Fitting a helical minibinder to a Sua5 family protein

A leucine sits on a strand near the end of the target chain, with two of the binder's helices gathered around it and charged residues close by on either side. It belongs to a Sua5/YciO/YrdC/YwlC family protein from Gammaproteobacteria, and its partner here is a 73-residue minibinder. Nothing is measured in the lab: the structures are predicted, and each effect is judged from the computed interface.

The target sequence: MATIHIHPDNPQARLIKQAVETVKTGGILAYSTDSGYALGCGLGNKSGAERIRRLRQLNKAHPFTLLCRDLSEIAVYARIANPVFRFLKAHTPGPYTFILSATRAVPRQLQHPKRKTIGIRVPDHRVIQAILEQLQEPLMNVTLIFPGEQWAPSEISEREDELAAQVDLIVDSGVCGVEPTTVIDLVDGEPTILREGKGDISEI

The starting binder: MTEAERELRDKLITLLFTYIQFGAPAGDPRGLESVRKRAAKFYRRYGYEENARAVEKYTVEELIELYERLEAQ

Computed backbone of the complex, before any changes:
């Protein structure tokens, strides 16, 4: 396990490459987003997903989300009608999780076995955006919450010892908020707010 | 079950499933209000006015129970 420090506003390309290489070799990242620290691994990485579930003590039903670099990547993994497209364009990037109908491109482990839905984010954070841009695939993603706690840490440096045996790379980008994303169900084509979080809902 | 009843059931199950997974644990009153209104809108679309009025007042626990009843069918 290693820790790298990436400036949240000016990420160095060499450090971004190191994070991407960790993902491509099947490693687990801890990283900041626009709504809190998270854990992630490469799409289709079944063993990485199992390690994350054990770390978080998640049951099998707890859904991962996809972090996508942009709206065009969402369109590969989710079904988007025109009104939904306009809604997504107006709210990405940002601290939102959108619930959409999955396409066949989504690995089965990311979908509920009966309800072919998926949660997707396009994060507004320069570091994770740089990682996603170089990776050219989504990350499988969950919020970093230690077992028995309610909130993600605001400073990952204070939790490095607890993560050391369990993740392959910590991307420390400094202090991160703890407010969760706003969750919006778009499966029916009209937005339904499931959870108000950091994402503004004043125009929904 | 008629086609219309099946369609209503599927819409409610889909909505309630995503709420239970992503919204209910937070206990957020805005999410609860939004889901109540959407569920009521589904009921009214199919002519179930009494169910619509009832679901607008459901607690989180009552929404979970509704989901479980619908899944058992």
């Amino acid at each position: 396990m290693a820790t790298i420090h990436i400036h949240p506003d000016n990420p160095q390309a060499r450090l971004i490459k190191q994070a991407v290489e960790t993902v491509k070799t099947g490693g687990i990242l801890a990283y900041s987003t626009d709504s809190g620290y998270a854990l992630g691994c490469g799409l289709g990485n079944k063993s990485g997903a199992e390690r994350i579930r054990r770390l978080r003590q998640l049951n099998k039903a707890h859904p991962f989300t996809l972090l996508c670099r942009d709206l065009s990547e969402i369109a590969v993994y989710a079904r988007i009608a025109n009104p939904v497209f306009r809604f997504l364009k107006a709210h990405t990037p940002g601290p939102y999780t959108f619930i959409l109908s999955a396409t066949r491109a989504v690995p089965r482990q990311l979908q509920h076995p009966k309800r072919k839905t998926i949660g997707i984010r396009v994060p507004d954070h320069r570091v994770i955006q740089a990682i996603l841009e170089q990776l050219q695939e989504p990350l499988m993603n969950v919020t970093l919450i230690f077992p028995g706690e309610q909130w993600a840490p605001s400073e990952i440096s204070e939790r490095e010892d607890e993560l050391a045996a369990q993740v392959d790379l910590i991307v420390d980008s400094g202090v991160c908020g703890v407010e969760p994303t706003t969750v919006i169900d778009l499966v029916d084509g009209e937005p339904t707010i499931l959870r108000e979080g950091k994402g503004d809902i004043s125009e929904i | 079950m008629t086609e219309a009843e099946r369609e209503l059931r599927d819409k409610l199950i889909t909505l309630l499933f995503t709420y239970i997974q992503f919204g209910a644990p937070a206990g957020d009153p805005r999410g609860l209000e939004s889901v109540r209104k959407r569920a009521a809108k589904f009921y009214r679309r199919y002519g179930y006015e009494e169910n619509a009025r009832a679901v607008e007042k459901y607690t989180v626990e009552e929404l979970i129970e509704l989901y479980e009843r619908l899944e058992a069918q």

That leucine is the target's Leu194. The binder's first helix runs past it and also reaches the target's Pro63, Ile99 and Arg115, while the second helix follows the target from Glu190 to Glu196. Each mutant is compared with the reference, meaning the best design so far, which at first is the starting binder.

G23F puts a phenyl ring into the binder's first helix, where Gly23 only grazes the target's Leu194 and Arg195. The complex with this mutant is predicted to hold together far less tightly than the reference. No reliable pose emerges, so there are no new contacts to read. Probably the helix passes so close to the target here that a large side chain has nowhere to go.

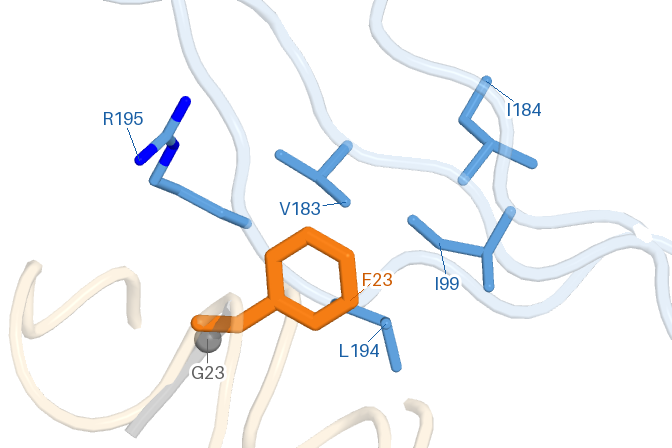
G23F laid onto the reference pose, with the old residue in gray, the new side chain in orange and target residues, including Leu194 and Arg195, in blue. Here and below, any dashes link polar atoms that lie close in one sampled model; the discussion ignores those that don't recur across predictions.

G31W changes a glycine in the binder's second helix, which lies lightly against the target's Ile193, Leu194 and Arg195. So here's the deal with G31W: it is expected to bind the target far worse. The binder can no longer be placed with confidence. Glycine likely lets this helix lie flat along the strand, and an indole would wedge the two apart.

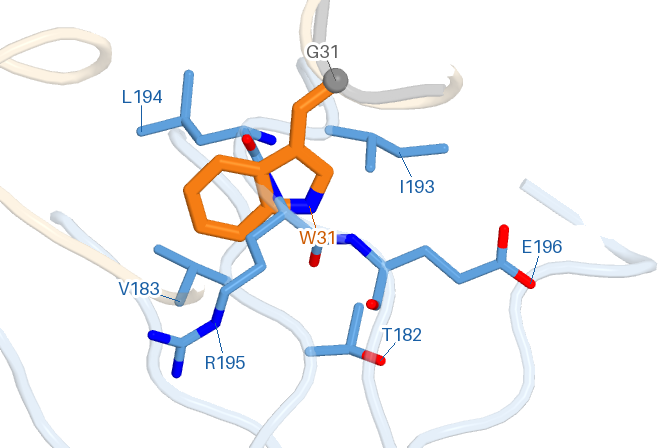
G31W laid onto the reference pose, near target residues including Ile193, Leu194 and Arg195.

Y19L trades an aromatic ring for a smaller, branched side chain in the first helix, where the binder's Tyr19 rests on the target's Leu194. This mutant is predicted to be a far weaker binder than the reference. It has no dependable pose to inspect. Leucine is hydrophobic too, so the position may need the reach or flat shape of tyrosine.

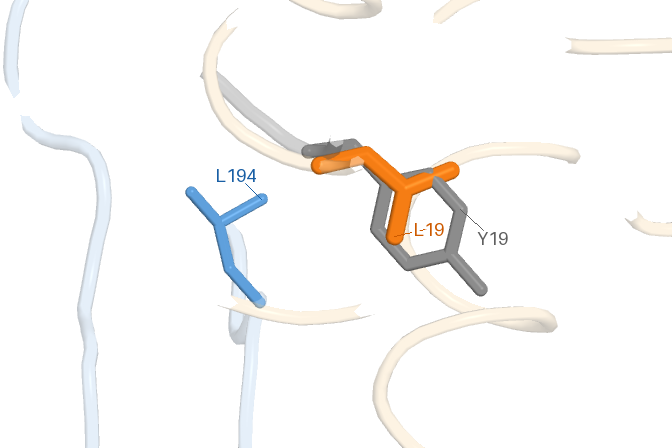
Y19L beside the target's Leu194.

V35F enlarges the binder's Val35, a second-helix residue that brushes the target's Thr192, Ile193 and Leu194. Following this swap, the modelled complex shows severely impaired binding. How the chains meet becomes uncertain. A plausible reading is that valine's light contact leaves much less spare room than a ring requires.

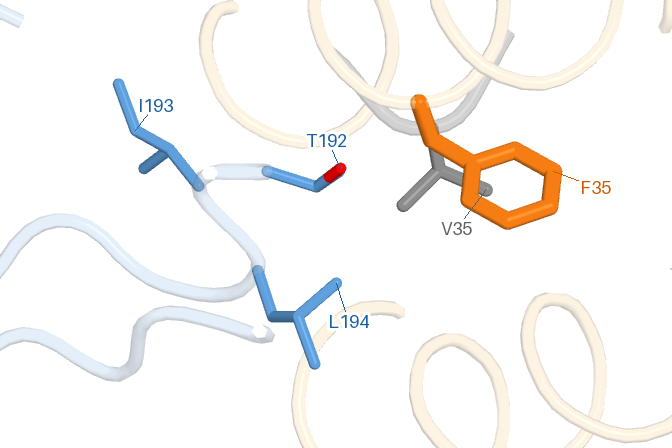
V35F with the target's Thr192, Ile193 and Leu194.

K11R exchanges one positive side chain for another in the first helix, where the binder's Lys11 forms a salt bridge with the target's Asp188. If K11R is built in, the target is predicted to find the binder much the same partner. The arginine only skims Asp188, which suggests that this particular bridge matters little, or that a nearby positive charge is enough. The reference keeps its lysine.

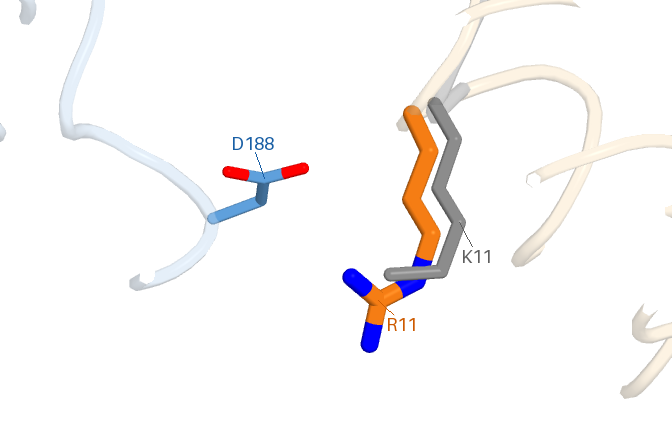
K11R beside the target's Asp188.

V35I adds a single carbon to the binder's Val35, the residue in faint contact with the target's Thr192, Ile193 and Leu194. With V35I applied, predicted binding is reduced. Isoleucine does settle against Leu194, but elsewhere the binder's Lys11 and Phe42 lose their hold on the target's Asp188, and the binder's Arg38 loses its hydrogen bond to the backbone of the target's Pro191. Taken with V35F, this suggests that extra bulk here shifts the binder out of position, at a cost that grows with size.

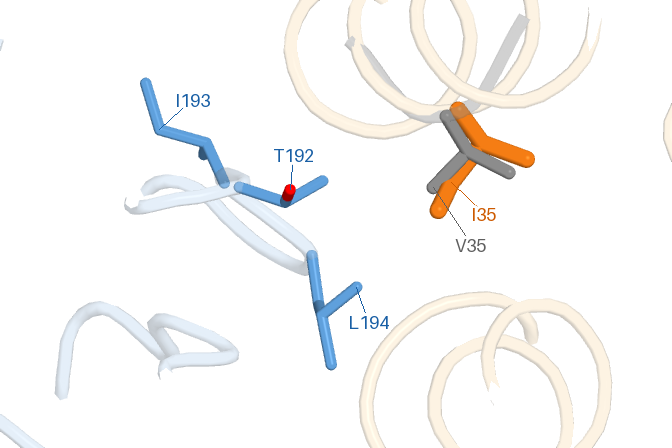
V35I with the target's Thr192, Ile193 and Leu194.

R69E reverses a charge in the binder's fourth helix, where Arg69 has no lasting contact with the target. The mutant complex is computed to bind about as tightly as the reference. The glutamate makes no consistent contact either, which probably explains the indifference. The hydrogen bond from the binder's Arg38 to the target's Pro191 disappears here too, so that loss alone is unlikely to account for V35I. The swap is not carried forward.

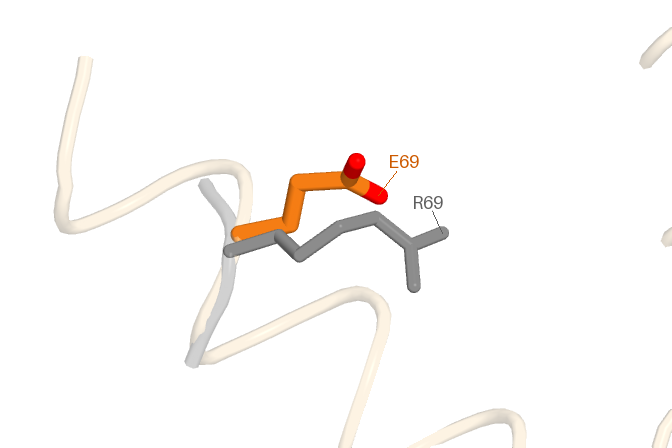
R69E on the binder, with no target residue near enough to be drawn.

L15A trims the binder's Leu15, which leans from the first helix onto the target's Thr192. Here's the deal with this mutant: it is predicted to bind far worse. No trustworthy arrangement of the complex is found. Cutting leucine back to a methyl group probably leaves a hollow against the strand, and may also loosen the packing of the binder's own helices.

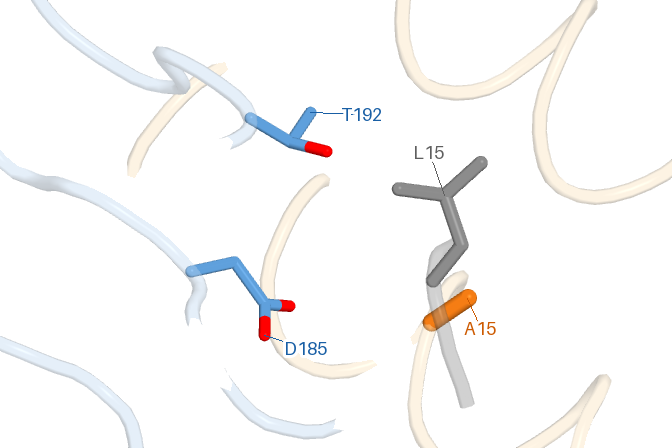
L15A with the target's Asp185 and Thr192.

T14W places a tryptophan next door in the first helix, where the binder's Thr14 sits against the target's Val187. The T14W mutant is modelled as a far weaker binder than the reference. Its position on the target is unresolved, so the reason is a guess: a space that suits threonine may be too shallow for an indole.

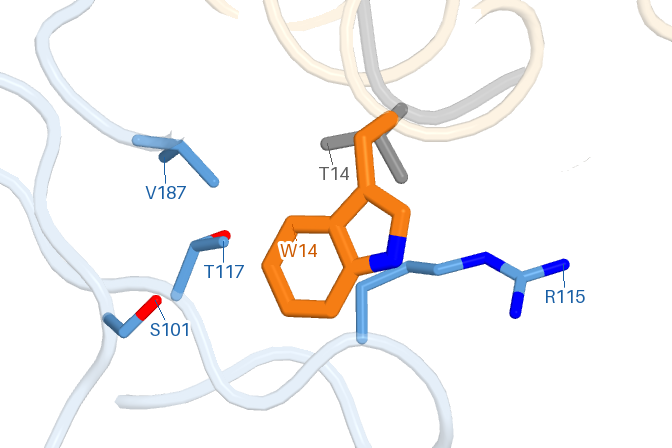
T14W among the target's Ser101, Arg115, Thr117 and Val187.

D28S alters the loop between the binder's first two helices. There Asp28 lies against the target's Glu196 and hydrogen bonds to its backbone, which brings negative charges close together. Following D28S, the complex shows improved predicted binding, and this mutant becomes the reference. Serine keeps the backbone hydrogen bond and now nestles against the target's Arg195. The likely gain is that a small, neutral hydroxyl does the same polar job without the repulsion.

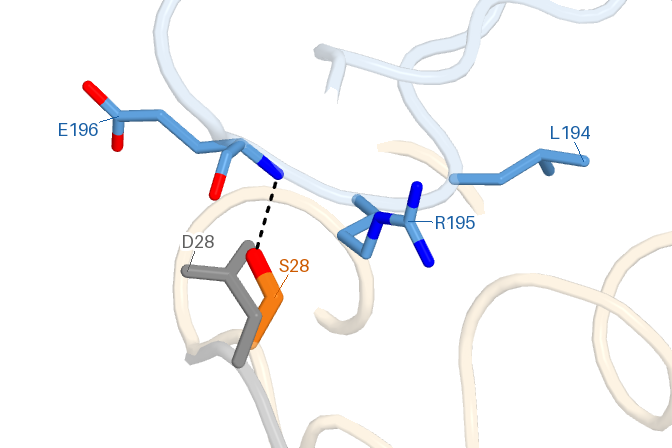
D28S with the target's Leu194, Arg195 and Glu196.

Q21E, made on top of D28S, turns an amide into an acid in the first helix. In this reference the binder's Gln21 has only glancing contact with the target's Ala61, His62 and Pro63. If Q21E is engineered in, the target is expected to find the binder a looser partner. Glutamate still just reaches His62 and Pro63, so the contacts do not explain the drop. One possibility is the cost of bringing a charge to the interface without a salt bridge to repay it.

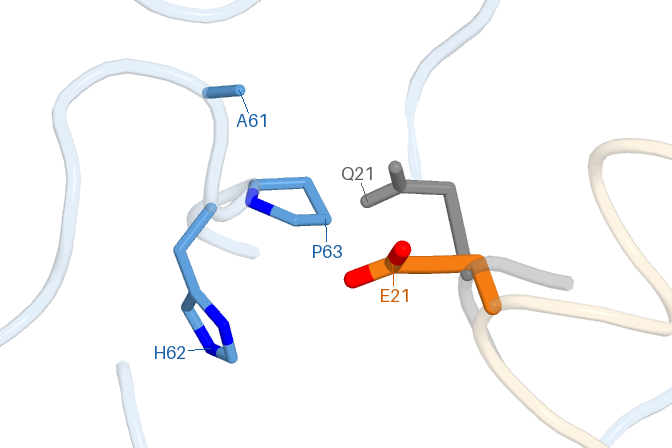
Q21E beside the target's Ala61, His62 and Pro63.

F17Y adds a hydroxyl to the binder's Phe17, a first-helix ring that lies against the target's His112. With F17Y applied, computed binding is roughly maintained. Tyrosine meets His112 as well, so the ring presumably does the work and the hydroxyl adds little. Phenylalanine stays in the reference.

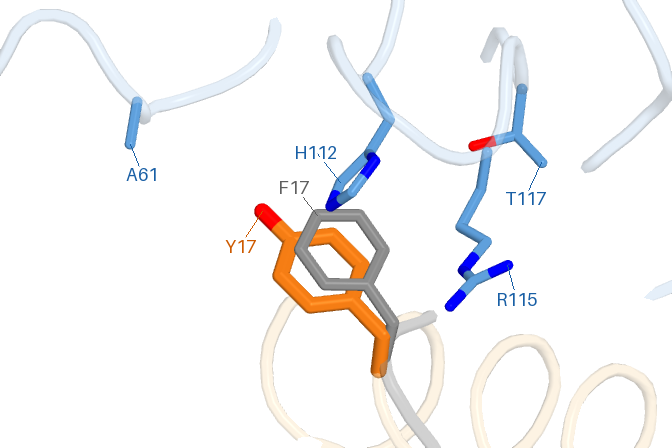
F17Y with the target's Ala61, His112, Arg115 and Thr117.

T18W brings a tryptophan to the next position in the first helix. The binder's Thr18 touches the target's Ile99 and hydrogen bonds to the target's Asp185. The complex with T18W is predicted to bind far more tightly than the reference, so D28S/T18W takes over that role. The indole gives up the bond to Asp185, but spreads across the target's Pro63, Ile99, Thr117 and Ile118 and hydrogen bonds to Thr117.

Nearby, the binder's Thr14 firms up against the target's Val187, as does the binder's Gln21 against Pro63, while the salt bridge from the binder's Glu71 to the target's Arg115 is lost. Tryptophan seems to fill a largely nonpolar recess that threonine leaves open, while finding a partner for its ring NH. The contrast with T14W, one helical turn away, suggests how local that free space is.

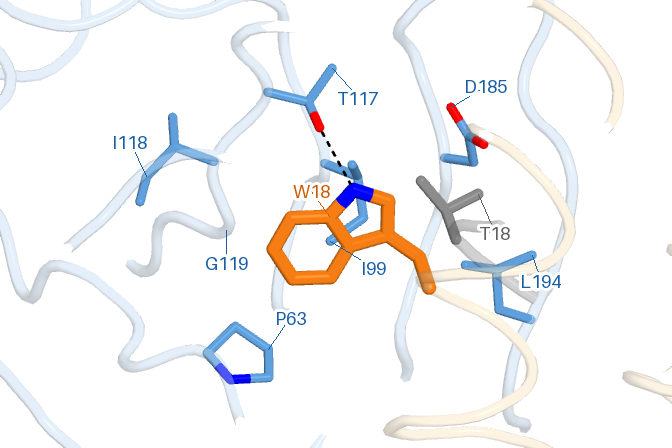
T18W among target residues including Pro63, Ile99, Thr117, Ile118 and Asp185.

F22L replaces the binder's Phe22, which in the current reference reaches from the first helix to the target's Pro63, Val183 and Arg195. This mutant is essentially no different from the reference in predicted binding. Leucine keeps the Val183 contact and makes a backbone hydrogen bond with Arg195, and the binder's Tyr19 sits more firmly on the target's Leu194. These gains may offset the packing lost with the ring. The reference retains Phe22.

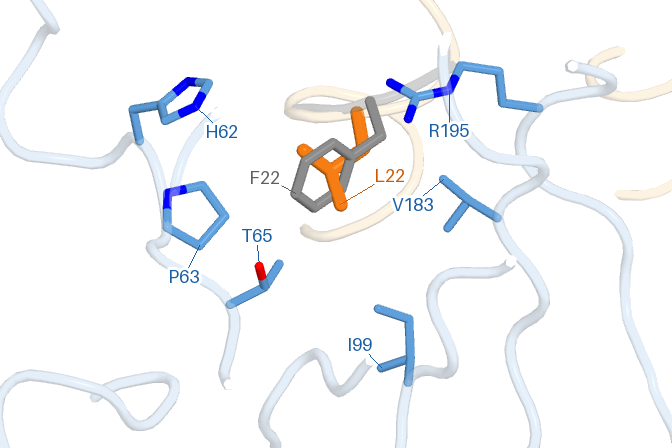
F22L with target residues including Pro63, Val183 and Arg195.

Y19V shortens the binder's Tyr19, which now makes only light contact with the target's Leu194. The deal with Y19V is that it binds far worse in the prediction. Valine still grazes Leu194, but the binder's Ala26 and Arg30 come away from the target's Arg195 and Ile193, respectively. The binder's Thr14 moves from the target's Val187 to its Arg115, and the binder's Arg38 gains a hydrogen bond to the backbone of the target's Glu190. Together with Y19L, this hints that tyrosine helps seat the whole binder in a way smaller aliphatic side chains cannot.

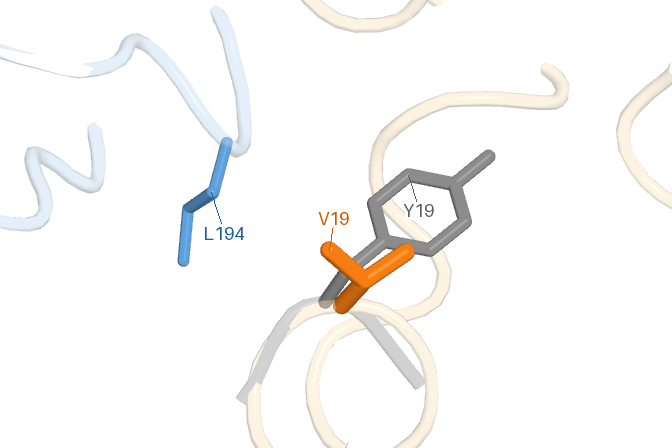
Y19V beside the target's Leu194.

The best design overall is D28S/T18W, which has a confidently modelled interface and is predicted to bind far better than the starting binder.

Its sequence: MTEAERELRDKLITLLFWYIQFGAPAGSPRGLESVRKRAAKFYRRYGYEENARAVEKYTVEELIELYERLEAQ

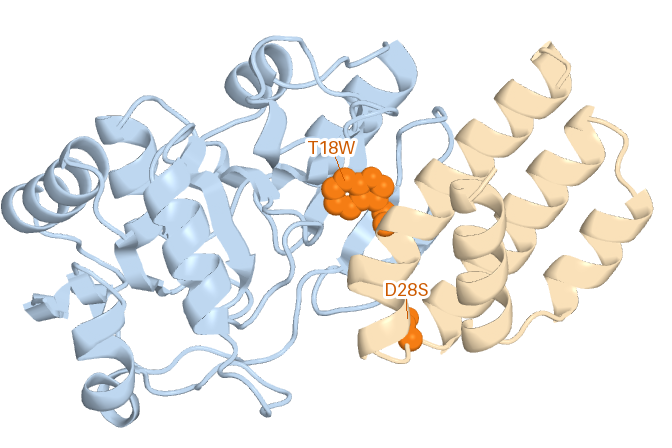
The whole D28S/T18W complex, with the target in pale blue, the binder in pale orange and the side chains that differ from the start as orange spheres.

For this target, the predictions favor a first helix with a broad hydrophobic face. Its clearest asset is tryptophan at binder position 18, covering the target's Pro63, Ile99, Thr117 and Ile118. Beside it, the binder's Leu15 and Tyr19 appear to need their bulk. There is more freedom at binder position 17, where phenylalanine or tyrosine serves, and at 22, where phenylalanine or leucine does.

Along the target's Thr192 to Glu196 stretch, the predictions favor a close approach, with glycine at binder positions 23 and 31, nothing larger than valine at 35, and a small, neutral hydrogen-bonding residue at 28. In the best model the binder's Arg30, Ser34 and Arg38 also grip this region, and its Asp10, Lys11 and Arg45 form salt bridges with the target's Arg115 or Asp188. Of these, only Lys11 is tested, and arginine does about as well there.

The predictions disfavor large rings at binder positions 14, 23, 31 and 35, smaller side chains at 15 and 19, and negative charge at 21 and 28. A light contact on this surface is a poor guide to spare room, and among the swaps tried, added bulk improves predicted binding only where the binder faces the recess beside the target's Ile99.